Side-chain swaps in a minibinder against an MpsC domain protein

The target was the bacterial Na+-translocating membrane potential-generating system MpsC domain-containing protein.

Target sequence: MNKTRGESEAAFTREIIRIEKEFLGRGPHEVRTFFLEDLIVVRLRGILTQAENKLSETQDGRELIKETRRRLFESARPLIEVAVKNILDCNIISMHTDISTHTGERIIVLTADVNLDKKFS

Starting minibinder: GPLYLIDDGREIELTPETEVEYARRNGLDPDALHLLKLLDVNHLMGHTVTGEVISSTDEEMTFRARIDNVPIEVTYPKQ

Folding the sequences together gives this model.
């Protein structure tokens, strides 16, 4: 046991930022990571570009942004799984994510195969 | 088939590799790289996509694109 809960949250946050820059072309403004029982919750802010902000003005544009971001995120999924294994020594059971075109945010919720509260107690 | 960005009469095939090279070559803002990825991804998903550079100066570059019925026109600074 080498890292505190906070150090592990910070390490995971840095990996998410790196992955976002590599696969989506541009990193978020802010990322926060929380562990809660078997859940890993990540909140990303400031993700939308100038073009996406303009597209967000219509329903068709918002749907287009969501489809695009969902497709791009699929390339990042395996790297996120590796990051969980490397940093937390556990496996992901499920991953759920979506963006808000209204607020320019993404939330990622991962279910792990361990209770992280117990792991770090 | 391939998706092309039209730039000064040239067809530039958009792939993950060419998008990065094009952005680097033109000194483009990271937001502009994301625009190229947005076009590429929607084309892969089966949407009708067009894209062209309609203006390029020493200071900025303007793209005009369309994804199905959704028009996009944006100007980015050059780095």
């Amino acid at each position: 046991m080498n890292k505190t809960r906070g150090e592990s949250e910070a390490a995971f946050t840095r990996e998410i930022i790196r992955i976002e820059k590599e696969f989506l072309g541009r990193g978020p403004h802010e990322v926060r990571t929380f562990f809660l029982e078997d859940l890993i919750v990540v909140r990303l802010r400031g993700i939308l570009t100038q073009a996406e902000n303009k597209l967000s003005e219509t329903q068709d544009g918002r749907e287009l942004i969501k489809e695009t971001r969902r497709r791009l995120f699929e390339s990042a999924r395996p790297l996120i799984e590796v990051a969980v294994k490397n940093i937390l020594d556990c496996n992901i059971i499920s991953m759920h994510t979506d963006i808000s075109t209204h607020t320019g945010e993404r939330i990622i919720v991962l279910t792990a195969d361990v209770n992280l509260d117990k792991k770090f107690s | 088939g391939p998706l092309y960005l039209i730039d000064d009469g040239r067809e530039i095939e958009l792939t993950p590799e060419t998008e990065v090279e094009y952005a680097r070559r033109n000194g483009l803002d990271p937001d502009a790289l994301h625009l190229l990825k947005l076009l590429d991804v929607n084309h892969l998903m089966g949407h009708t996509v067009t894209g062209e550079v309609i203006s390029s100066t020493d200071e900025e570059m303007t793209f005009r694109a369309r994804i199905d019925n959704v028009p996009i026109e944006v100007t980015y600074p050059k780095q």

Every structure and binding outcome here was predicted by computation, not measured.

Round 1 made the swap His34Tyr in the binder's second helix. The histidine lay against target Thr49 and Glu52, hydrogen bonding to Glu52 and the Leu24 backbone. The predicted effect was much weaker binding. The variant could not be placed reliably, perhaps because the larger ring did not fit in this setting, and the starting sequence remained the working design.

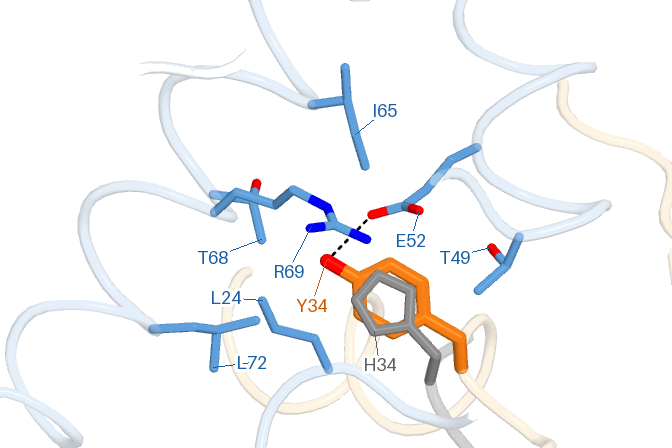
His34Tyr near target Leu24, Thr49 and Glu52, with the old side chain gray, the new one orange and target residues blue. Only one of the repeated predictions is pictured each time, with dashes for its possible hydrogen bonds; the text follows the consensus of the predictions, so the two can differ.

Round 2 tried Leu38Gln, one helical turn along, where leucine touched target Leu64 and Thr68. The predicted call was that binding went sharply down. No dependable binding position emerged, which suggests that a polar amide was a poor substitute in this greasy contact.

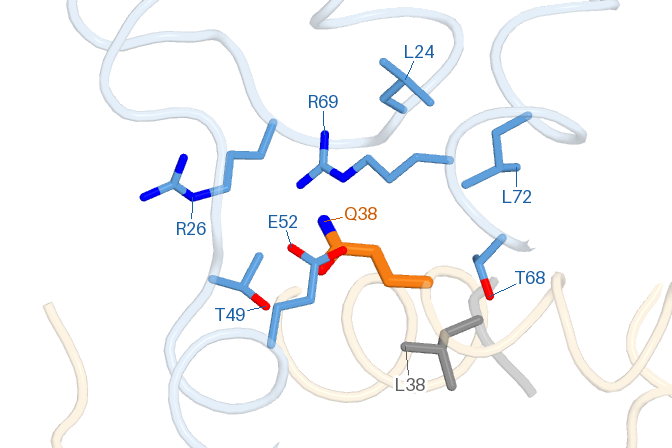
Leu38Gln overlaid on the earlier pose, near target Thr68 and Leu72.

Round 3 brought Ile72Trp to the binder's fifth strand, where isoleucine rested on target Leu55. Taken alone, the variant was predicted to bind less tightly than the working design. Its placement was uncertain, and tryptophan may have been too bulky for the space.

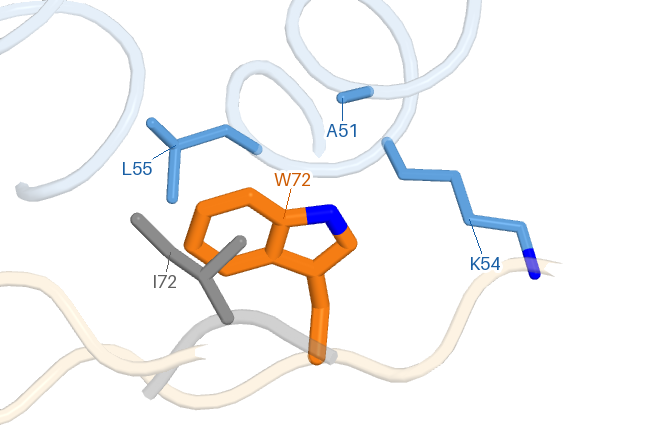
Ile72Trp beside target Ala51, Lys54 and Leu55.

Round 4 tested Glu73Tyr, replacing a glutamate that only grazed target Lys54. The expected effect was much weaker binding, and the complex could not be modelled with confidence. Losing a negative charge near the lysine might have mattered, but so faint a contact does not explain the size of the drop.

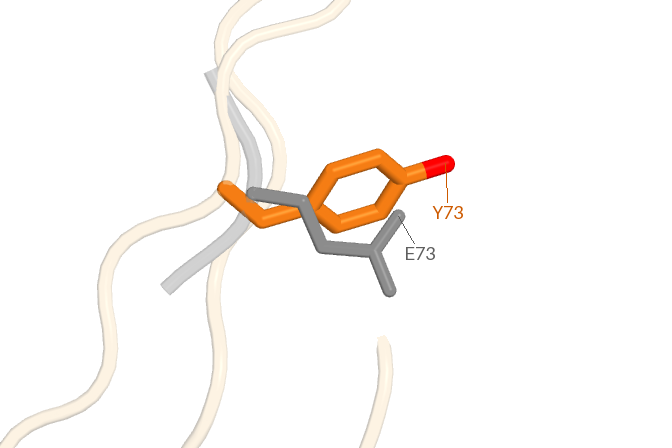
Glu73Tyr overlaid on the earlier pose.

Round 5 made Tyr76Met farther along the strand, where tyrosine brushed target Gln50 and Ala51. The computed call was that binding went up. Methionine settled against Gln50, possibly helped by its flexibility, although binder Val41 lost touch with target Thr68, and binder Asn42 with target Leu64. Met76 joined the working design.

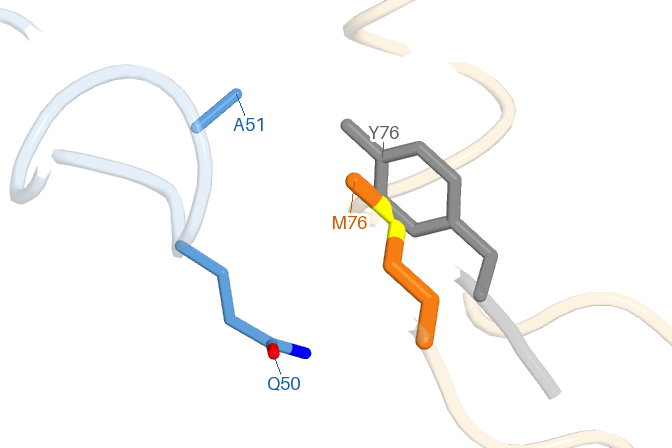
Tyr76Met beside target Gln50 and Ala51.

Round 6 combined Asp40Leu, Ile72Phe and Met76Tyr. Asp40, on the second helix, had no lasting target contact, while Ile72 touched target Leu55 and Met76 touched target Gln50. Taken together, the swaps were predicted to leave the binder holding far less tightly. With no trustworthy complex to inspect, the loss could not be assigned to any one of them.

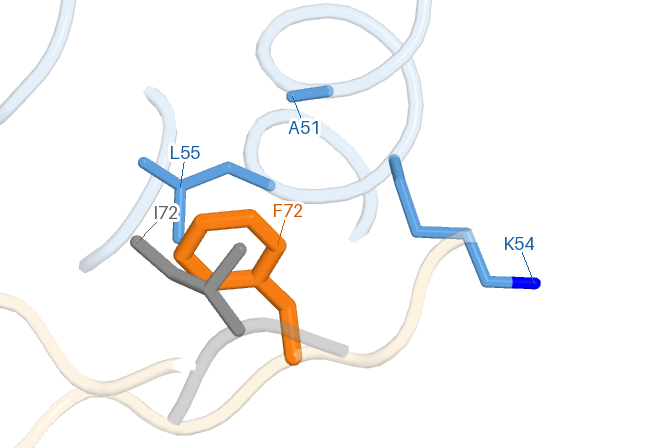
Ile72Phe, one of the combined swaps, near target Ala51, Lys54 and Leu55.

Round 7 tried Ile72Phe by itself, again replacing the isoleucine on target Leu55. The modelled effect was neither stronger nor weaker binding. Phenylalanine kept that contact, while binder Leu35 reached target Ala51 and binder Lys37 left target Gly25. The ring seemed tolerable, so the previous drop probably involved the other swaps or the combination. The working design kept Ile72.

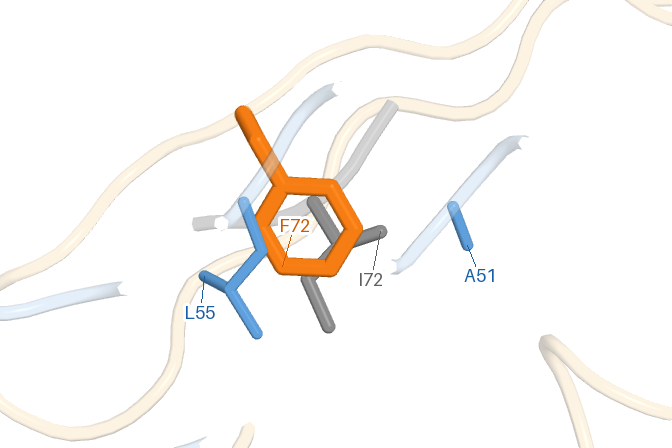
Ile72Phe beside target Ala51 and Leu55.

Round 8 made Ile67Phe in the binder's fourth strand, where isoleucine leaned on target Leu64. The prediction was that binding went up. Phenylalanine touched both Leu55 and Leu64 of the target, and bridging these hydrophobic side chains probably buried more oily surface. Other contacts shuffled: target Ala51, for instance, gained binder Leu35 and Ile72 but lost Val74. Phe67 was carried forward.

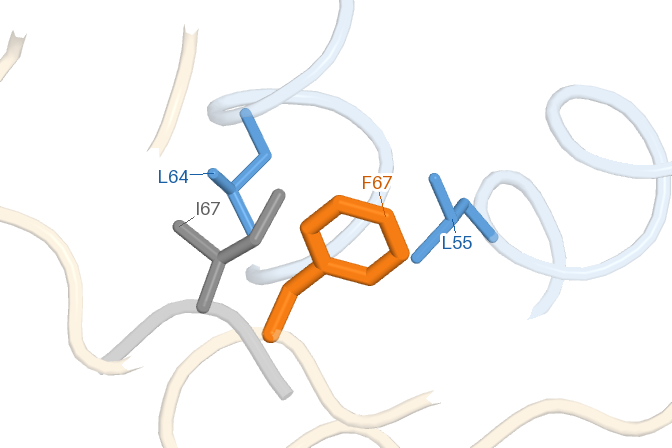
Ile67Phe with target Leu55 and Leu64.

Round 9 combined Pro30Tyr, Asp31Ser and Leu33His on the second helix. Pro30 lay against target Arg26, and Leu33 against target Gly25. Asp31 formed a salt bridge with target Arg26, touched Thr49 and hydrogen bonded to the Gln50 backbone. As a set, the swaps were expected to loosen binding greatly. No convincing complex was found. Serine cannot replace the aspartate's charge, a plausible cause, but that swap was not isolated.

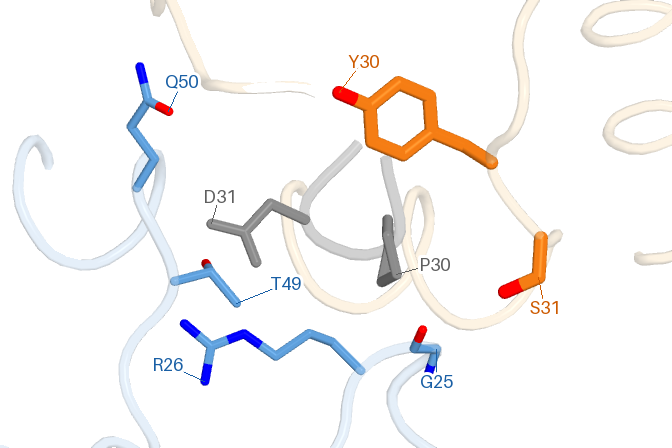
Asp31Ser and Pro30Tyr overlaid on the earlier pose, near target Arg26, Thr49 and Gln50.

Round 10 applied His34Tyr to the working design, whose histidine now touched target Leu24, Thr49 and Glu52 and hydrogen bonded to Thr49. The predicted effect was much weaker binding. Placement was again unreliable, so Phe67 and Met76 had apparently not made the tyrosine easier to accommodate.

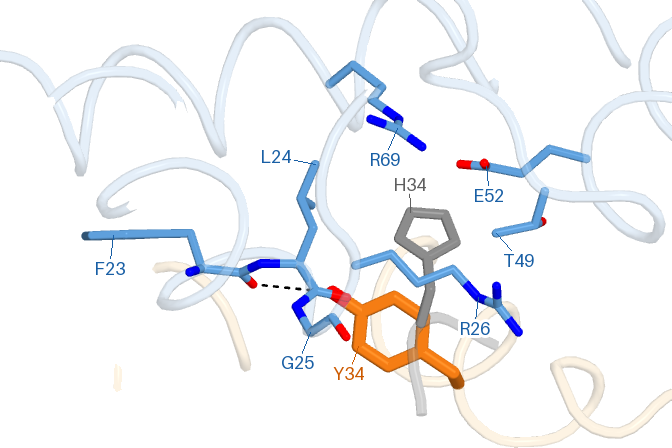
His34Tyr near target Leu24, Thr49, Glu52 and Arg69.

Round 11 combined Pro30Asp, His34Tyr and Met76Tyr. Pro30 touched target Arg26, His34 sat among target Leu24, Thr49 and Glu52, and Met76 touched target Gln50. The computed call was that binding went up, and all three swaps entered the working design.

Asp30 stayed against target Arg26, where a negative charge should be welcome, and Tyr76 lay on target Gln50. Tyr34 kept the histidine's neighbors, reached target Leu72 and hydrogen bonded to target Glu52 and Arg69, as suits a hydroxyl that can both donate and accept. Binder Leu33 and Lys37 let go of the target's Leu24–Gly25 stretch. Since His34Tyr had fared badly alone, one or both companions may have let the helix sit in a way that admitted the ring.

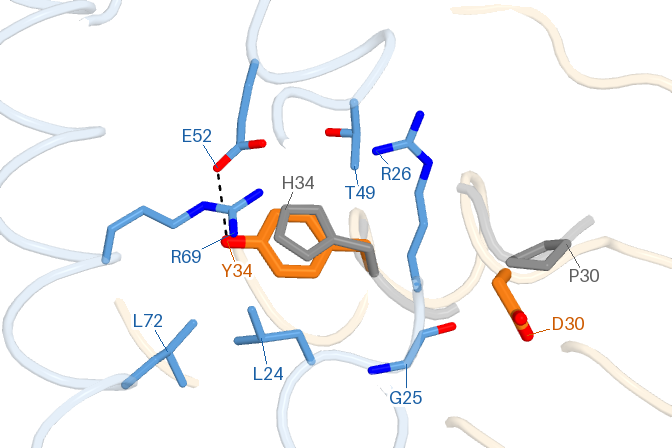
His34Tyr and Pro30Asp with target Arg26, Glu52, Arg69 and Leu72.

Round 12 tried Val74Leu on the fifth strand, where valine touched target Gln50, Ala51 and Lys54. Taken alone, the variant was predicted to bind about as tightly as the working design. Leucine met the same residues, so its extra carbon apparently added little, and Val74 stayed.

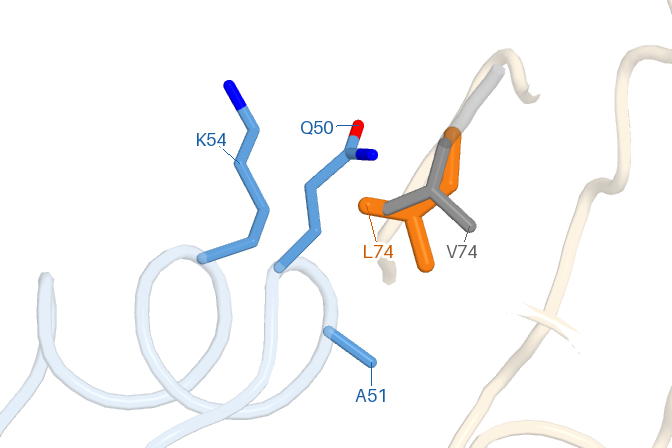
Val74Leu beside target Gln50, Ala51 and Lys54.

Round 13 made Val70Leu on the same strand, where valine met target Leu55, Asp60 and Gly61. The expected effect was no real change in binding. Leucine held on to Leu55 and Asp60 but not Gly61, suggesting that the glycine contact was dispensable. The swap was not kept.

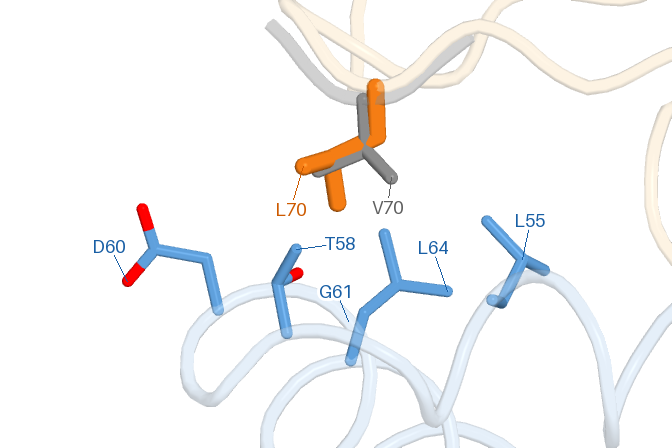
Val70Leu near target Leu55, Asp60 and Gly61.

Round 14 tested Phe67Asp, replacing the ring between target Leu55 and Leu64. The predicted call was that binding fell steeply. The binder found no well-defined position, probably because a short, charged side chain is costly to bury against leucines.

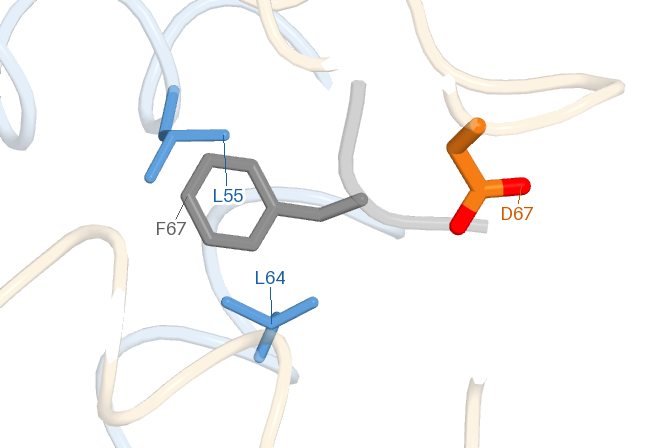
Phe67Asp overlaid on the earlier pose, with target Leu55 and Leu64.

Round 15 tried Phe67Ile at the same contact with target Leu55 and Leu64. On its own, this swap was modelled as binding far less tightly than the working design. Isoleucine made no persistent contact and the binder shifted, separating its Asn42, Met45 and Val70 from target Leu64, Thr68 and Leu55, respectively. Hydrophobicity without the ring's reach seemed insufficient, and Phe67 stayed.

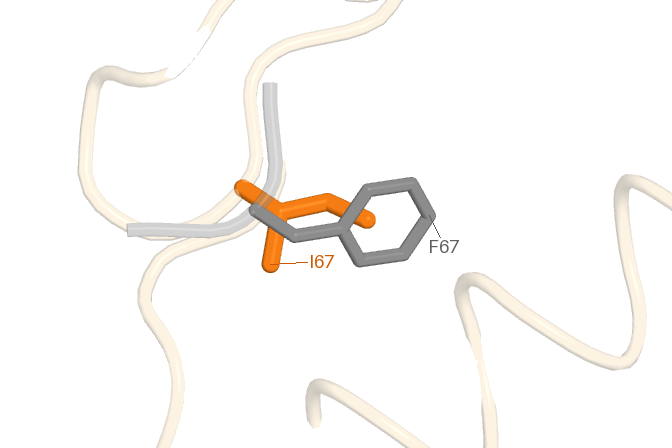
Phe67Ile, with the earlier binder overlaid on the new pose.

Round 16 made Val70Ile, again replacing the valine against target Leu55, Asp60 and Gly61. The predicted effect was neither stronger nor weaker binding. Like leucine, isoleucine kept Leu55 and Asp60 and lost Gly61. Extra bulk seemed to offer nothing here, and Val70 remained.

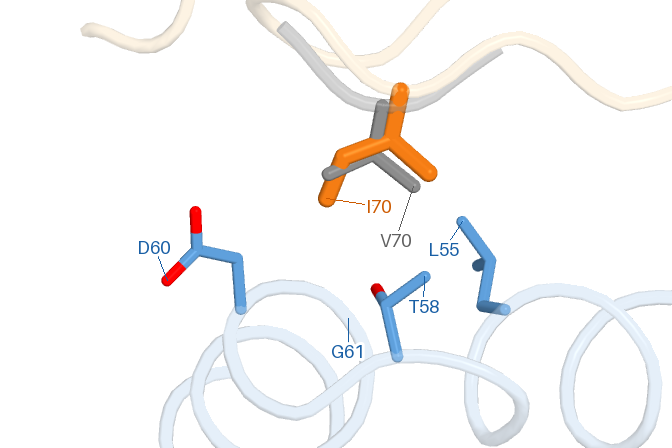
Val70Ile near target Leu55, Asp60 and Gly61.

Round 17 combined Arg10Glu, Tyr34His and Lys37Gln. Arg10, on the second strand, had no regular target contact, and Lys37 only skimmed target Glu22 and Phe23. Tyr34 touched target Leu24, Thr49, Glu52 and Leu72 and hydrogen bonded to Glu52 and Arg69. The computed call was that binding stayed flat. His34 touched only target Thr49, Glu10 and Gln37 made no sustained contact, and binder Leu38 left target Thr68. These thinner contacts do not explain the level result, and the swaps were not kept.

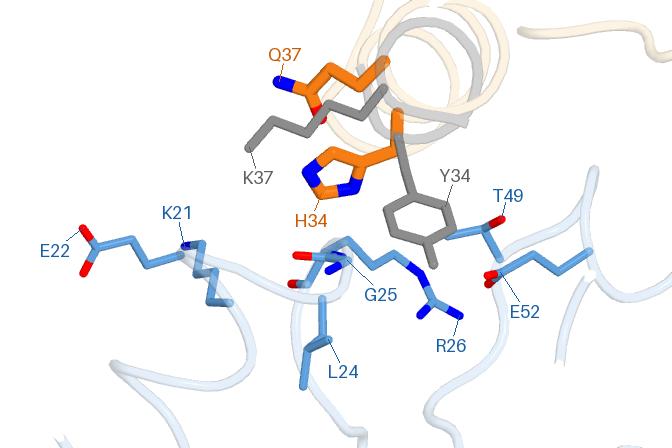
Tyr34His and Lys37Gln near target Glu22, Leu24, Thr49 and Glu52.

The best design overall came from round 11. It differed from the start by Pro30Asp, His34Tyr and Ile67Phe, and was predicted to bind far better, with a confidently modelled interface.

Final minibinder: GPLYLIDDGREIELTPETEVEYARRNGLDDDALYLLKLLDVNHLMGHTVTGEVISSTDEEMTFRARFDNVPIEVTYPKQ

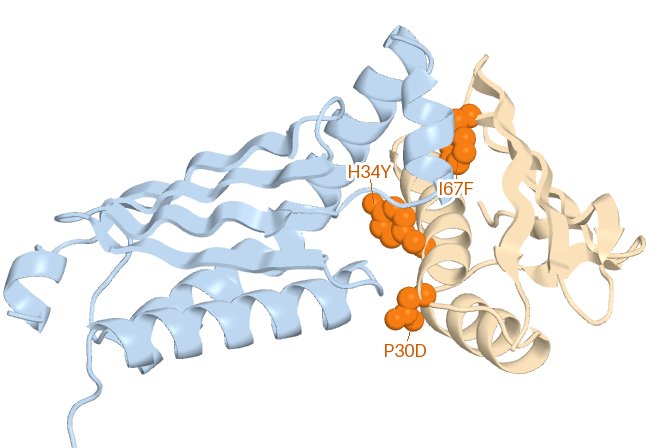
The whole final complex, with the target pale blue, the binder pale orange and side chains that differ from the start as orange spheres.

For this target, the predictions favor a hydrophobic ring at binder position 67, spanning target Leu55 and Leu64. Next to it, they favor nonpolar side chains at binder positions 70, 72 and 74, covering the target around Ala51, Lys54 and Leu55. Valine or isoleucine sufficed there, and modest enlargements brought no gain. Position 76 met target Gln50 with either methionine or tyrosine.

On the binder's second helix, the predictions favor aspartates at 30 and 31 facing target Arg26, and a leucine at 38 against target Thr68. Tyrosine at 34 can link target Glu52 and Arg69, but it was favored only alongside Asp30 and Tyr76, and a histidine variant with other swaps did about as well. Binder Asn42, Met45 and His47 also met the target around Glu67 and Thr68, though they were never varied.

The predictions argue against aspartate or isoleucine at binder position 67, glutamine at 38, tryptophan at 72, tyrosine at 73, and tyrosine at 34 without its accompanying swaps.